# Mutating a minibinder against a phage NADAR domain protein

The target is a NADAR domain-containing protein from unclassified Caudoviricetes.

Target sequence: MEMLALNLRLDKSVVYGFRGRYGFLSNMARLDNPIVLKDPDGNDVKFPTVEHFFQAVKSEDWDDRKYVAAIKTPGEAKKWVYANVATRDDWDDIQIGVMYHGLKWKFSENNPTILEKAKKLKGMTLLEANMWGDHYWGVNHLTGDGENVLGRLIMKRLREIL

Starting binder: SRVAELFKILEEDLDEEDFEDFKEELAEILGEFVIDANGEIDEELLRKVARNLYEEYLGAAADDPDGEPRISFDAFLAGVREYAEEEARRRRR

This is the structural model for those sequences.
């Protein structure tokens, strides 16, 4: 178990964690151009990171979404949603689609600095090895265990556009 | 100290989030893989882990033709080794 994580970390064909030079792969990374949703009145609501967007969509309430969009950091946005939003009943059914919607915007010509960095990762395995225990979206950074759904969706998107 | 010099350079070169991530990642990797329960250091792993971290956190400078890392790998490794030795001593107590 320890040897798997260490072997993956040292493998030059693997991105093991979305930090440092790979930090642009994190949902916390600032976008060149924010994700935009239209509220019921047709006004733009702009999300500066995929994390802001993903967390905001947990609520169907546009007042919640607008509040989240204005929070300074994606970490604060996540904390606010955890404390203040009753996650919508259908979240388990839609969350992968919501994530992929944000990732399609992120890894596109709308974010040229991110896209240029992503081109250098062609053919690499991307693992969201994390220290906060999310084994569904990522993997445990000490064991390598997890579903790595975020990494899999990013690799899917990169295969579509590279 | 070499640790203090290393952290000063990295704090200046990295943004706050990356610097905090580096410190957490360094402590966990060294503690889990490089330093055993008896406080003995695997020097081969130390060097490999140090190279991986150097490229992860300072490799962006190598991608910029006008950018150079402020610290060489050898100086980085020396700081990482000293950090590992400090932790190893704590385990032997």
């Amino acid at each position: 178990m320890e040897m798997l994580a260490l072997n993956l970390r040292l493998d030059k064909s693997v991105v093991y964690g979305f930090r440092g030079r790979y930090g642009f792969l994190s949902n916390m990374a600032r976008l060149d151009n924010p994700i935009v949703l239209k509220d019921p009145d047709g006004n733009d609501v702009k999300f500066p990171t995929v994390e802001h967007f993903f967390q905001a969509v947990k609520s169907e309430d546009w007042d919640d979404r607008k509040y989240v969009a204005a929070i300074k950091t994606p970490g604060e946005a996540k904390k606010w949603v955890y404390a203040n939003v009753a996650t919508r009943d259908d979240w388990d059914d839609i969350q992968i689609g919501v994530m992929y919607h944000g990732l399609k915007w992120k890894f596109s010509e709308n974010n040229p600095t991110i896209l240029e960095k992503a081109k250098k990762l062609k053919g690499m395995t991307l693992l969201e090895a994390n220290m906060w225990g999310d084994h569904y979206w990522g993997v445990n950074h000490l064991t390598g265990d997890g579903e790595n759904v975020l990494g899999r969706l990013i690799m899917k998107r990169l295969r579509e556009i590279l | 100290s070499r640790v203090a010099e290393l952290f000063k350079i990295l704090e200046e070169d990295l943004d706050e989030e990356d610097f905090e991530d580096f410190k957490e990642e360094l402590a966990e990797i060294l503690g889990e893989f490089v330093i055993d329960a008896n406080g003995e250091i695997d020097e081969e792993l130390l060097r490999k882990v140090a190279r991986n971290l150097y490229e992860e956190y300072l490799g962006a400078a190598a991608d910029d033709p006008d950018g150079e890392p402020r610290i060489s790998f050898d100086a980085f490794l020396a700081g990482v080794r000293e950090y590992a030795e400090e932790e190893a001593r704590r385990r032997r107590r």

Every structure and outcome here is a computed prediction, and no binding has been measured.

## Trial 1: D63F

Asp63, on the binder's third helix, forms a salt bridge with target Arg21. With phenylalanine there, predicted binding is reduced. The binder can no longer be placed reliably, plausibly because a neutral ring cannot replace the charge pairing. The starting design remains the current lead.

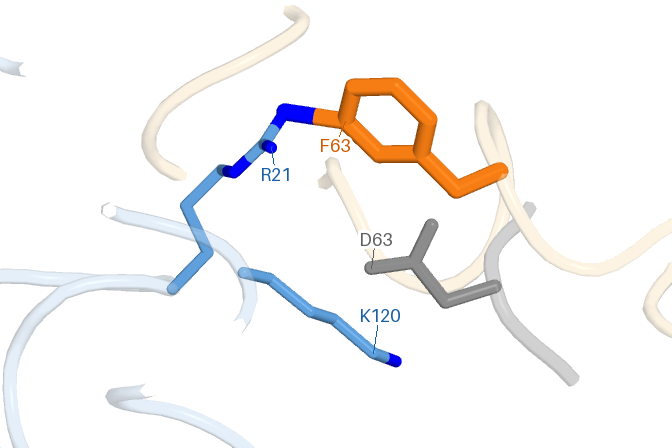
D63F near target Arg21 and Lys120, with the old side chain gray, the new one orange and target residues blue. Dashes in these pictures mark polar contacts in a single prediction; the text counts only contacts that most of the models share.

## Trial 2: A62V

The neighboring binder residue, Ala62, makes no lasting contact with the target. Valine leaves predicted affinity about the same and is not kept. It does not engage the target either, and new contacts from binder Glu25 to target Arg9 and binder Tyr57 to target Arg19 bring no evident benefit.

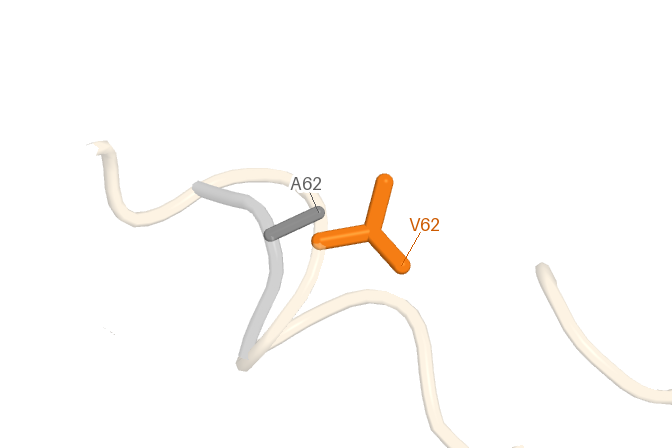
A62V, with no target residue near enough to draw.

## Trial 3: E24L and E25P

On binder helix 2, Glu24 rests against target Met131, while Glu25 forms salt bridges with target Arg9 and Arg19. The double mutant is predicted to bind worse, and its docking is uncertain. Proline removes the charge and may distort the helix, though the leucine could also contribute.

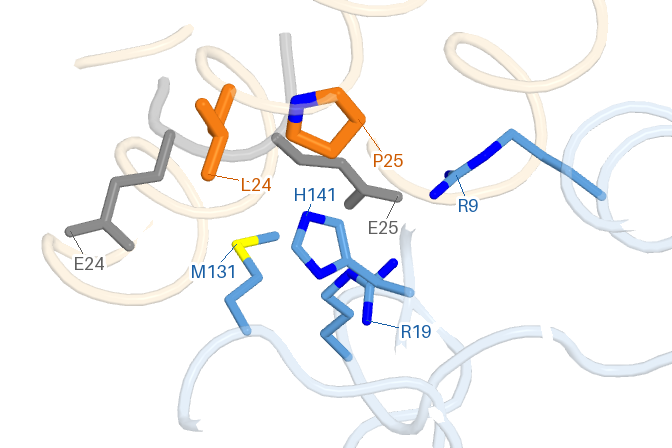
E24L and E25P with target Arg9, Arg19, Met131 and His141.

## Trial 4: F33Y

Binder Phe33, on helix 2, lies against target Glu2 and Leu6. Adding a hydroxyl leaves predicted binding essentially unchanged, so phenylalanine stays. Tyrosine keeps that packing and hydrogen-bonds to the backbone of target Glu2 and Leu142, perhaps only repaying the cost of taking its hydroxyl out of water.

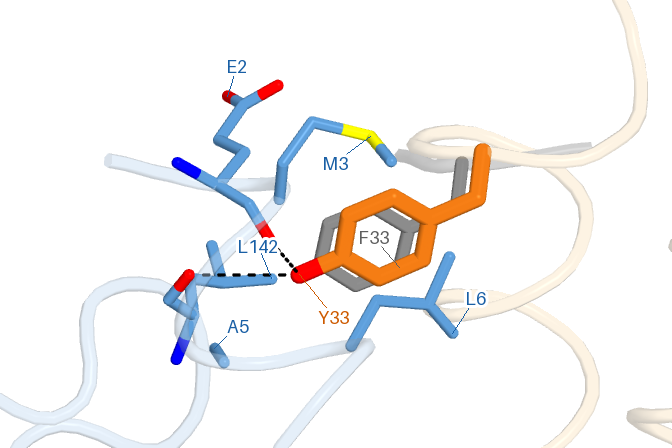
F33Y among target Glu2, Met3, Leu6 and Leu142.

## Trial 5: N52W

Asn52, on binder helix 3, hydrogen-bonds to the backbone of target Arg9. Tryptophan is expected to enhance affinity greatly, and this variant becomes the current lead.

Trp52 preserves the hydrogen bond and also packs against Arg9. The likely advantage is that an indole offers both an NH donor and a broad, flat face. Elsewhere, binder Asp18 gains a hydrogen bond to the backbone of target Gly20. Target Met1 also joins the interface: binder Ile29 packs against it, and binder Glu32 bonds to its backbone while leaving target Leu142.

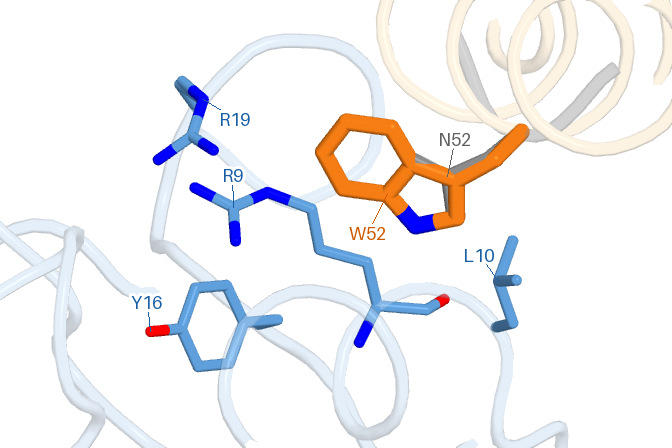
N52W beside target Arg9, Leu10, Tyr16 and Arg19.

## Trial 6: D21N and F33Y

In the current lead's helix 2, Asp21 touches target Met131, and Phe33 nestles among target Met1, Glu2, Met3 and Leu6. With both mutated, predicted affinity is much lower. Asn21 still touches Met131, while Tyr33 packs against Met3 and Leu6 and bonds to the Glu2 backbone. Binder Ile29 loses its packing on Met1, and binder Glu32 its hydrogen bond there. This trial alone cannot divide the blame.

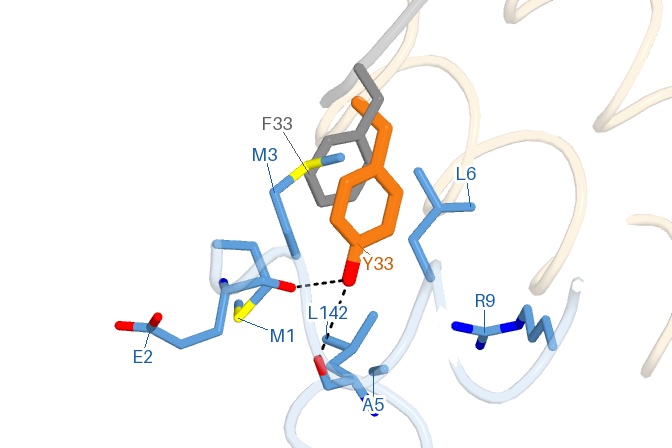
F33Y in the double mutant, near target Met1, Glu2, Met3 and Leu6.

## Trial 7: K48Q

Binder Lys48, on helix 3, only grazes target Leu10. The glutamine variant is inferior by the score. Gln48 actually sits more firmly against Leu10, so the contacts do not explain the loss.

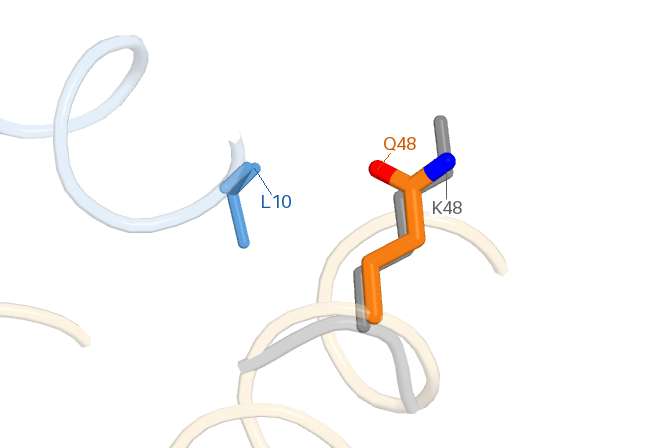
K48Q next to target Leu10.

## Trial 8: F33Y

Binder Phe33, which contacts target Met1, Glu2, Met3 and Leu6, now changes alone in the Trp52 background. Predicted binding is reduced, though less than in trial 6, suggesting that D21N adds its own penalty there.

Tyr33 again bonds to the Glu2 backbone, and again the binder loses Ile29's packing and Glu32's hydrogen bond at Met1. The starting design has neither to lose, which may be why it tolerates the same mutation.

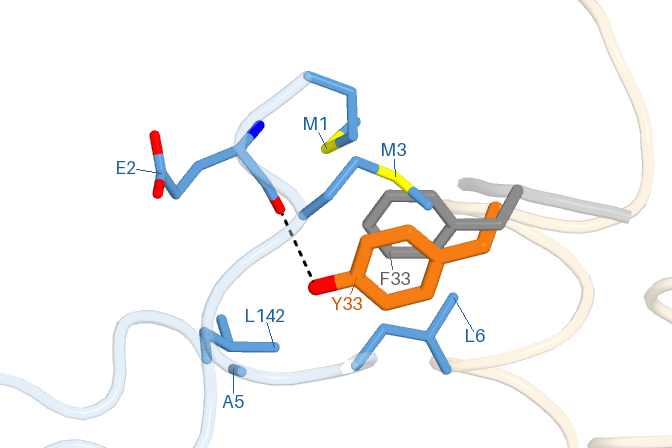
F33Y alone, with target Met1, Glu2, Met3 and Leu6.

## Trial 9: D21F and D63E

Binder Asp21 leans on target Met131, and binder Asp63 pairs with target Arg21. Replacing both is expected to reduce affinity sharply. Glu63 keeps the salt bridge and Phe21 packs against target Arg19 and Met131, while binder Glu32 loses its bond to target Met1. Removing an acid near Arg19 may be costly, as trial 6 also hints, but neither mutation is isolated.

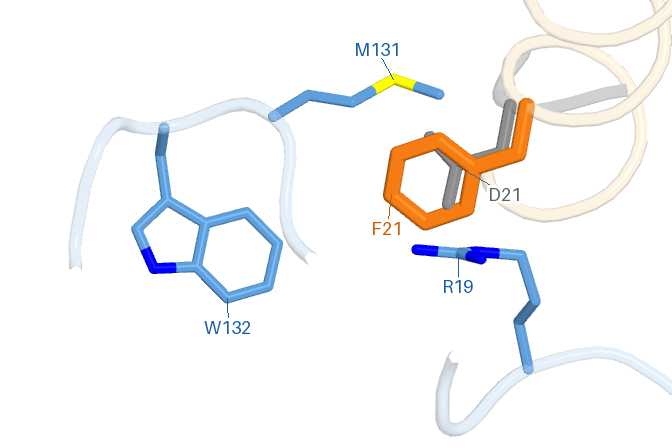
D21F facing target Arg19, Met131 and Trp132.

## Trial 10: E25A

Binder Glu25 forms salt bridges with target Arg9 and Arg19 and lies against target Met131. Trimmed to alanine, it gives a design predicted to bind far worse, with no dependable placement on the target. Because alanine suits helices, the probable cause is the missing acidic side chain and not a damaged backbone.

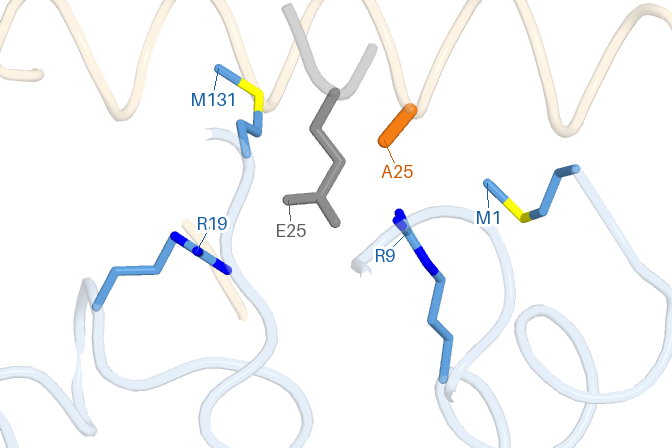
E25A with target Met1, Arg9, Arg19 and Met131.

## Trial 11: E32H and A62V

Glu32, on binder helix 2, touches target Met1 and hydrogen-bonds to its backbone, whereas binder Ala62 has no stable partner. Predicted affinity is higher with the pair, and both mutations join Trp52 in the current lead.

His32 packs against Met1 without the hydrogen bond, and Val62 still has no lasting contact. A62V is neutral in trial 2, which points toward the histidine, but that background differs. The contacts offer no clear reason for the gain.

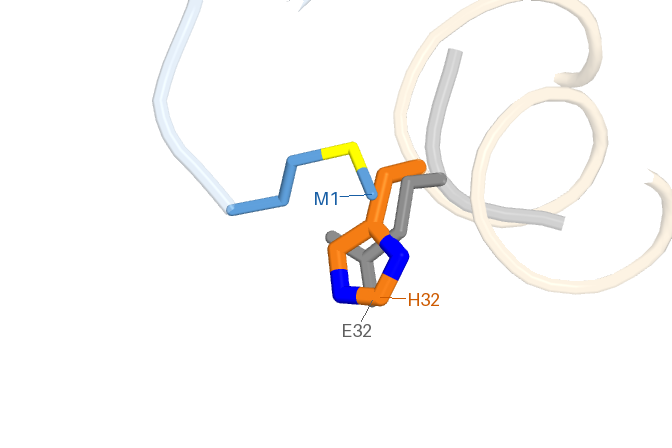
E32H beside target Met1.

## Trial 12: E24D and W52I

Binder Glu24 contacts target Met131, and binder Trp52 holds target Arg9 through packing and a backbone hydrogen bond. This combination is far inferior by the score, and the modelled complex becomes unreliable. Isoleucine lacks both the flat ring and the side-chain donor, making it the likelier culprit, although the shorter Asp24 may matter too.

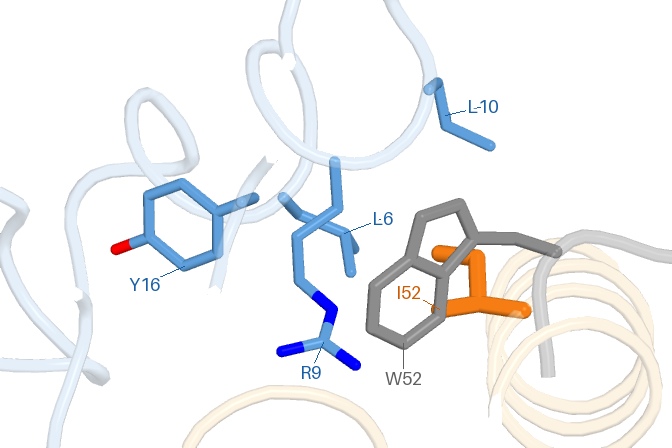
W52I near target Leu6, Arg9, Leu10 and Tyr16.

## Trial 13: E25K

In the current lead, Glu25 pairs with target Arg9 and touches target Met131. When its charge is reversed, predicted binding is greatly reduced. No trustworthy binding mode emerges, presumably because lysine faces the target's arginines with a like charge. Together with the alanine and proline variants, this argues for an acid here.

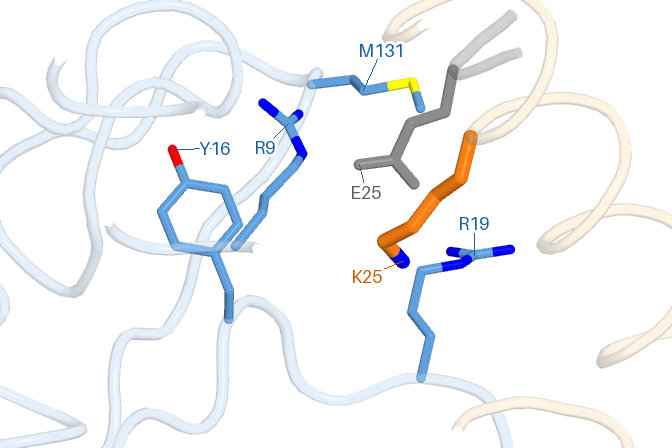
E25K among target Arg9, Tyr16, Arg19 and Met131.

## Trial 14: E55D and D63Y

On binder helix 3, Glu55 brushes target Arg21 and Asp63 forms a salt bridge with it. These mutations are expected to reduce affinity. Asp55 remains marginal and Tyr63 finds no steady partner, although binder Asp21 gains packing against target Arg19. As in trial 1, trading the salt bridge for an aromatic ring is a plausible cause, but E55D is not ruled out.

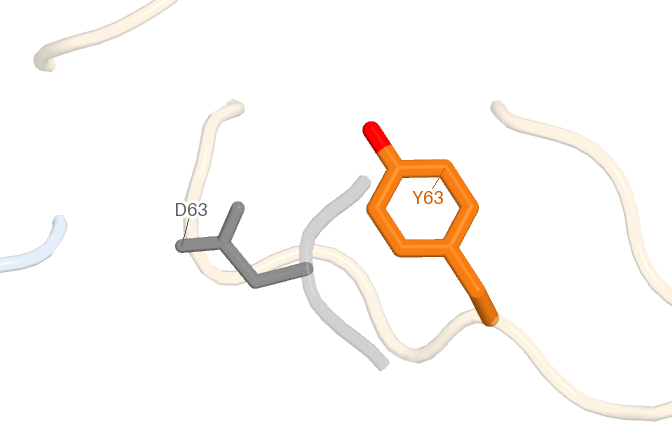
D63Y with the old binder overlaid on the new pose and no target residue close enough to draw.

## Trial 15: E55A and Y57H

Binder Glu55 just reaches target Arg21, while Tyr57, on the same helix, rests against target Arg19. The double mutant has much lower predicted affinity, and its position on the target is unresolved. Histidine's smaller ring may cover Arg19 less well, though losing the negative charge at position 55 could also hurt.

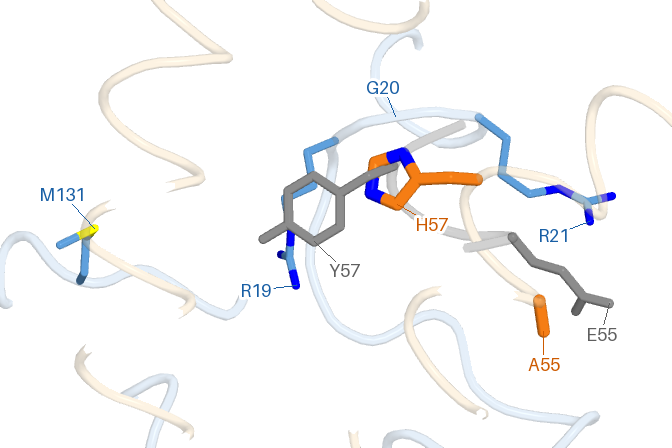
E55A and Y57H with target Arg19, Gly20, Arg21 and Met131.

## Trial 16: E56H

Glu56, on binder helix 3, touches target Tyr22 and makes a backbone-to-backbone hydrogen bond with target Arg21. With histidine, predicted binding is improved, and the mutation is carried into the current lead.

His56 keeps those contacts, packs against target Arg19 and hydrogen-bonds to the backbone of target Tyr16 and Gly17. Imidazole can both donate and accept hydrogen bonds, which probably suits this stretch of backbone better than a carboxylate does. Around Arg19, binder Tyr57 gains a hydrogen bond and binder Asp21 trades a salt bridge for packing. Binder Phe33 loses touch with target Met1.

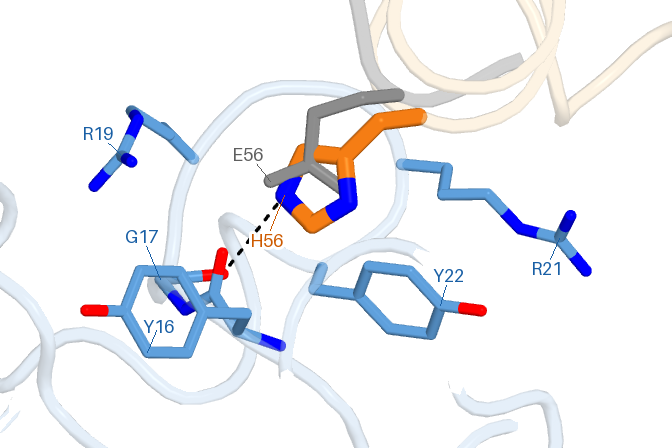
E56H against target Tyr16, Gly17, Arg19, Arg21 and Tyr22.

## The final design and what the target wants

The best design carries E32H, N52W, E56H and A62V. It is predicted to bind far better than the starting binder, with a confidently modelled interface.

Final binder: SRVAELFKILEEDLDEEDFEDFKEELAEILGHFVIDANGEIDEELLRKVARWLYEHYLGAAVDDPDGEPRISFDAFLAGVREYAEEEARRRRR

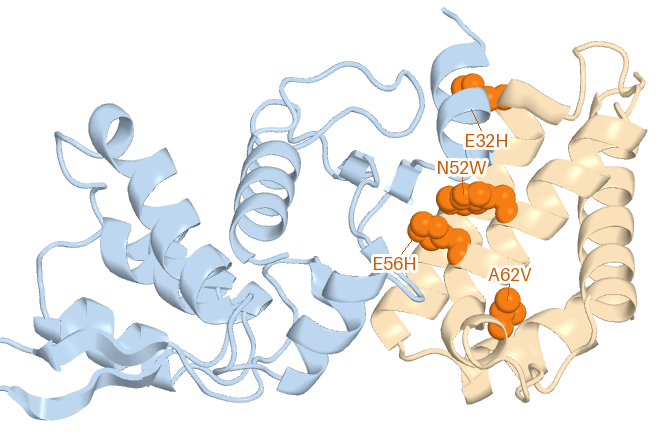
The final complex, with the target pale blue, the binder pale orange and the mutated side chains as orange spheres.

The predictions favor a binder that meets the target's arginines with acids and rings. Binder Glu25, paired with target Arg9 and Arg19, is the clearest requirement. An acid at binder position 63 suits target Arg21, while support for keeping binder Asp21 and Tyr57 near Arg19 comes only from double mutants.

The clearest predicted gains come from rings that pack while hydrogen-bonding to target backbone: binder Trp52 at Arg9, and binder His56 at Tyr16 and Gly17. Near the target's N-terminus, the predictions prefer binder Phe33 to tyrosine once Trp52 is present, and Lys48 to glutamine. His32 and Val62 are supported only as a pair.

The predictions disfavor removing or reversing the charge at binder position 25, placing an aromatic residue at 63 and, less certainly, giving up the ring at 52.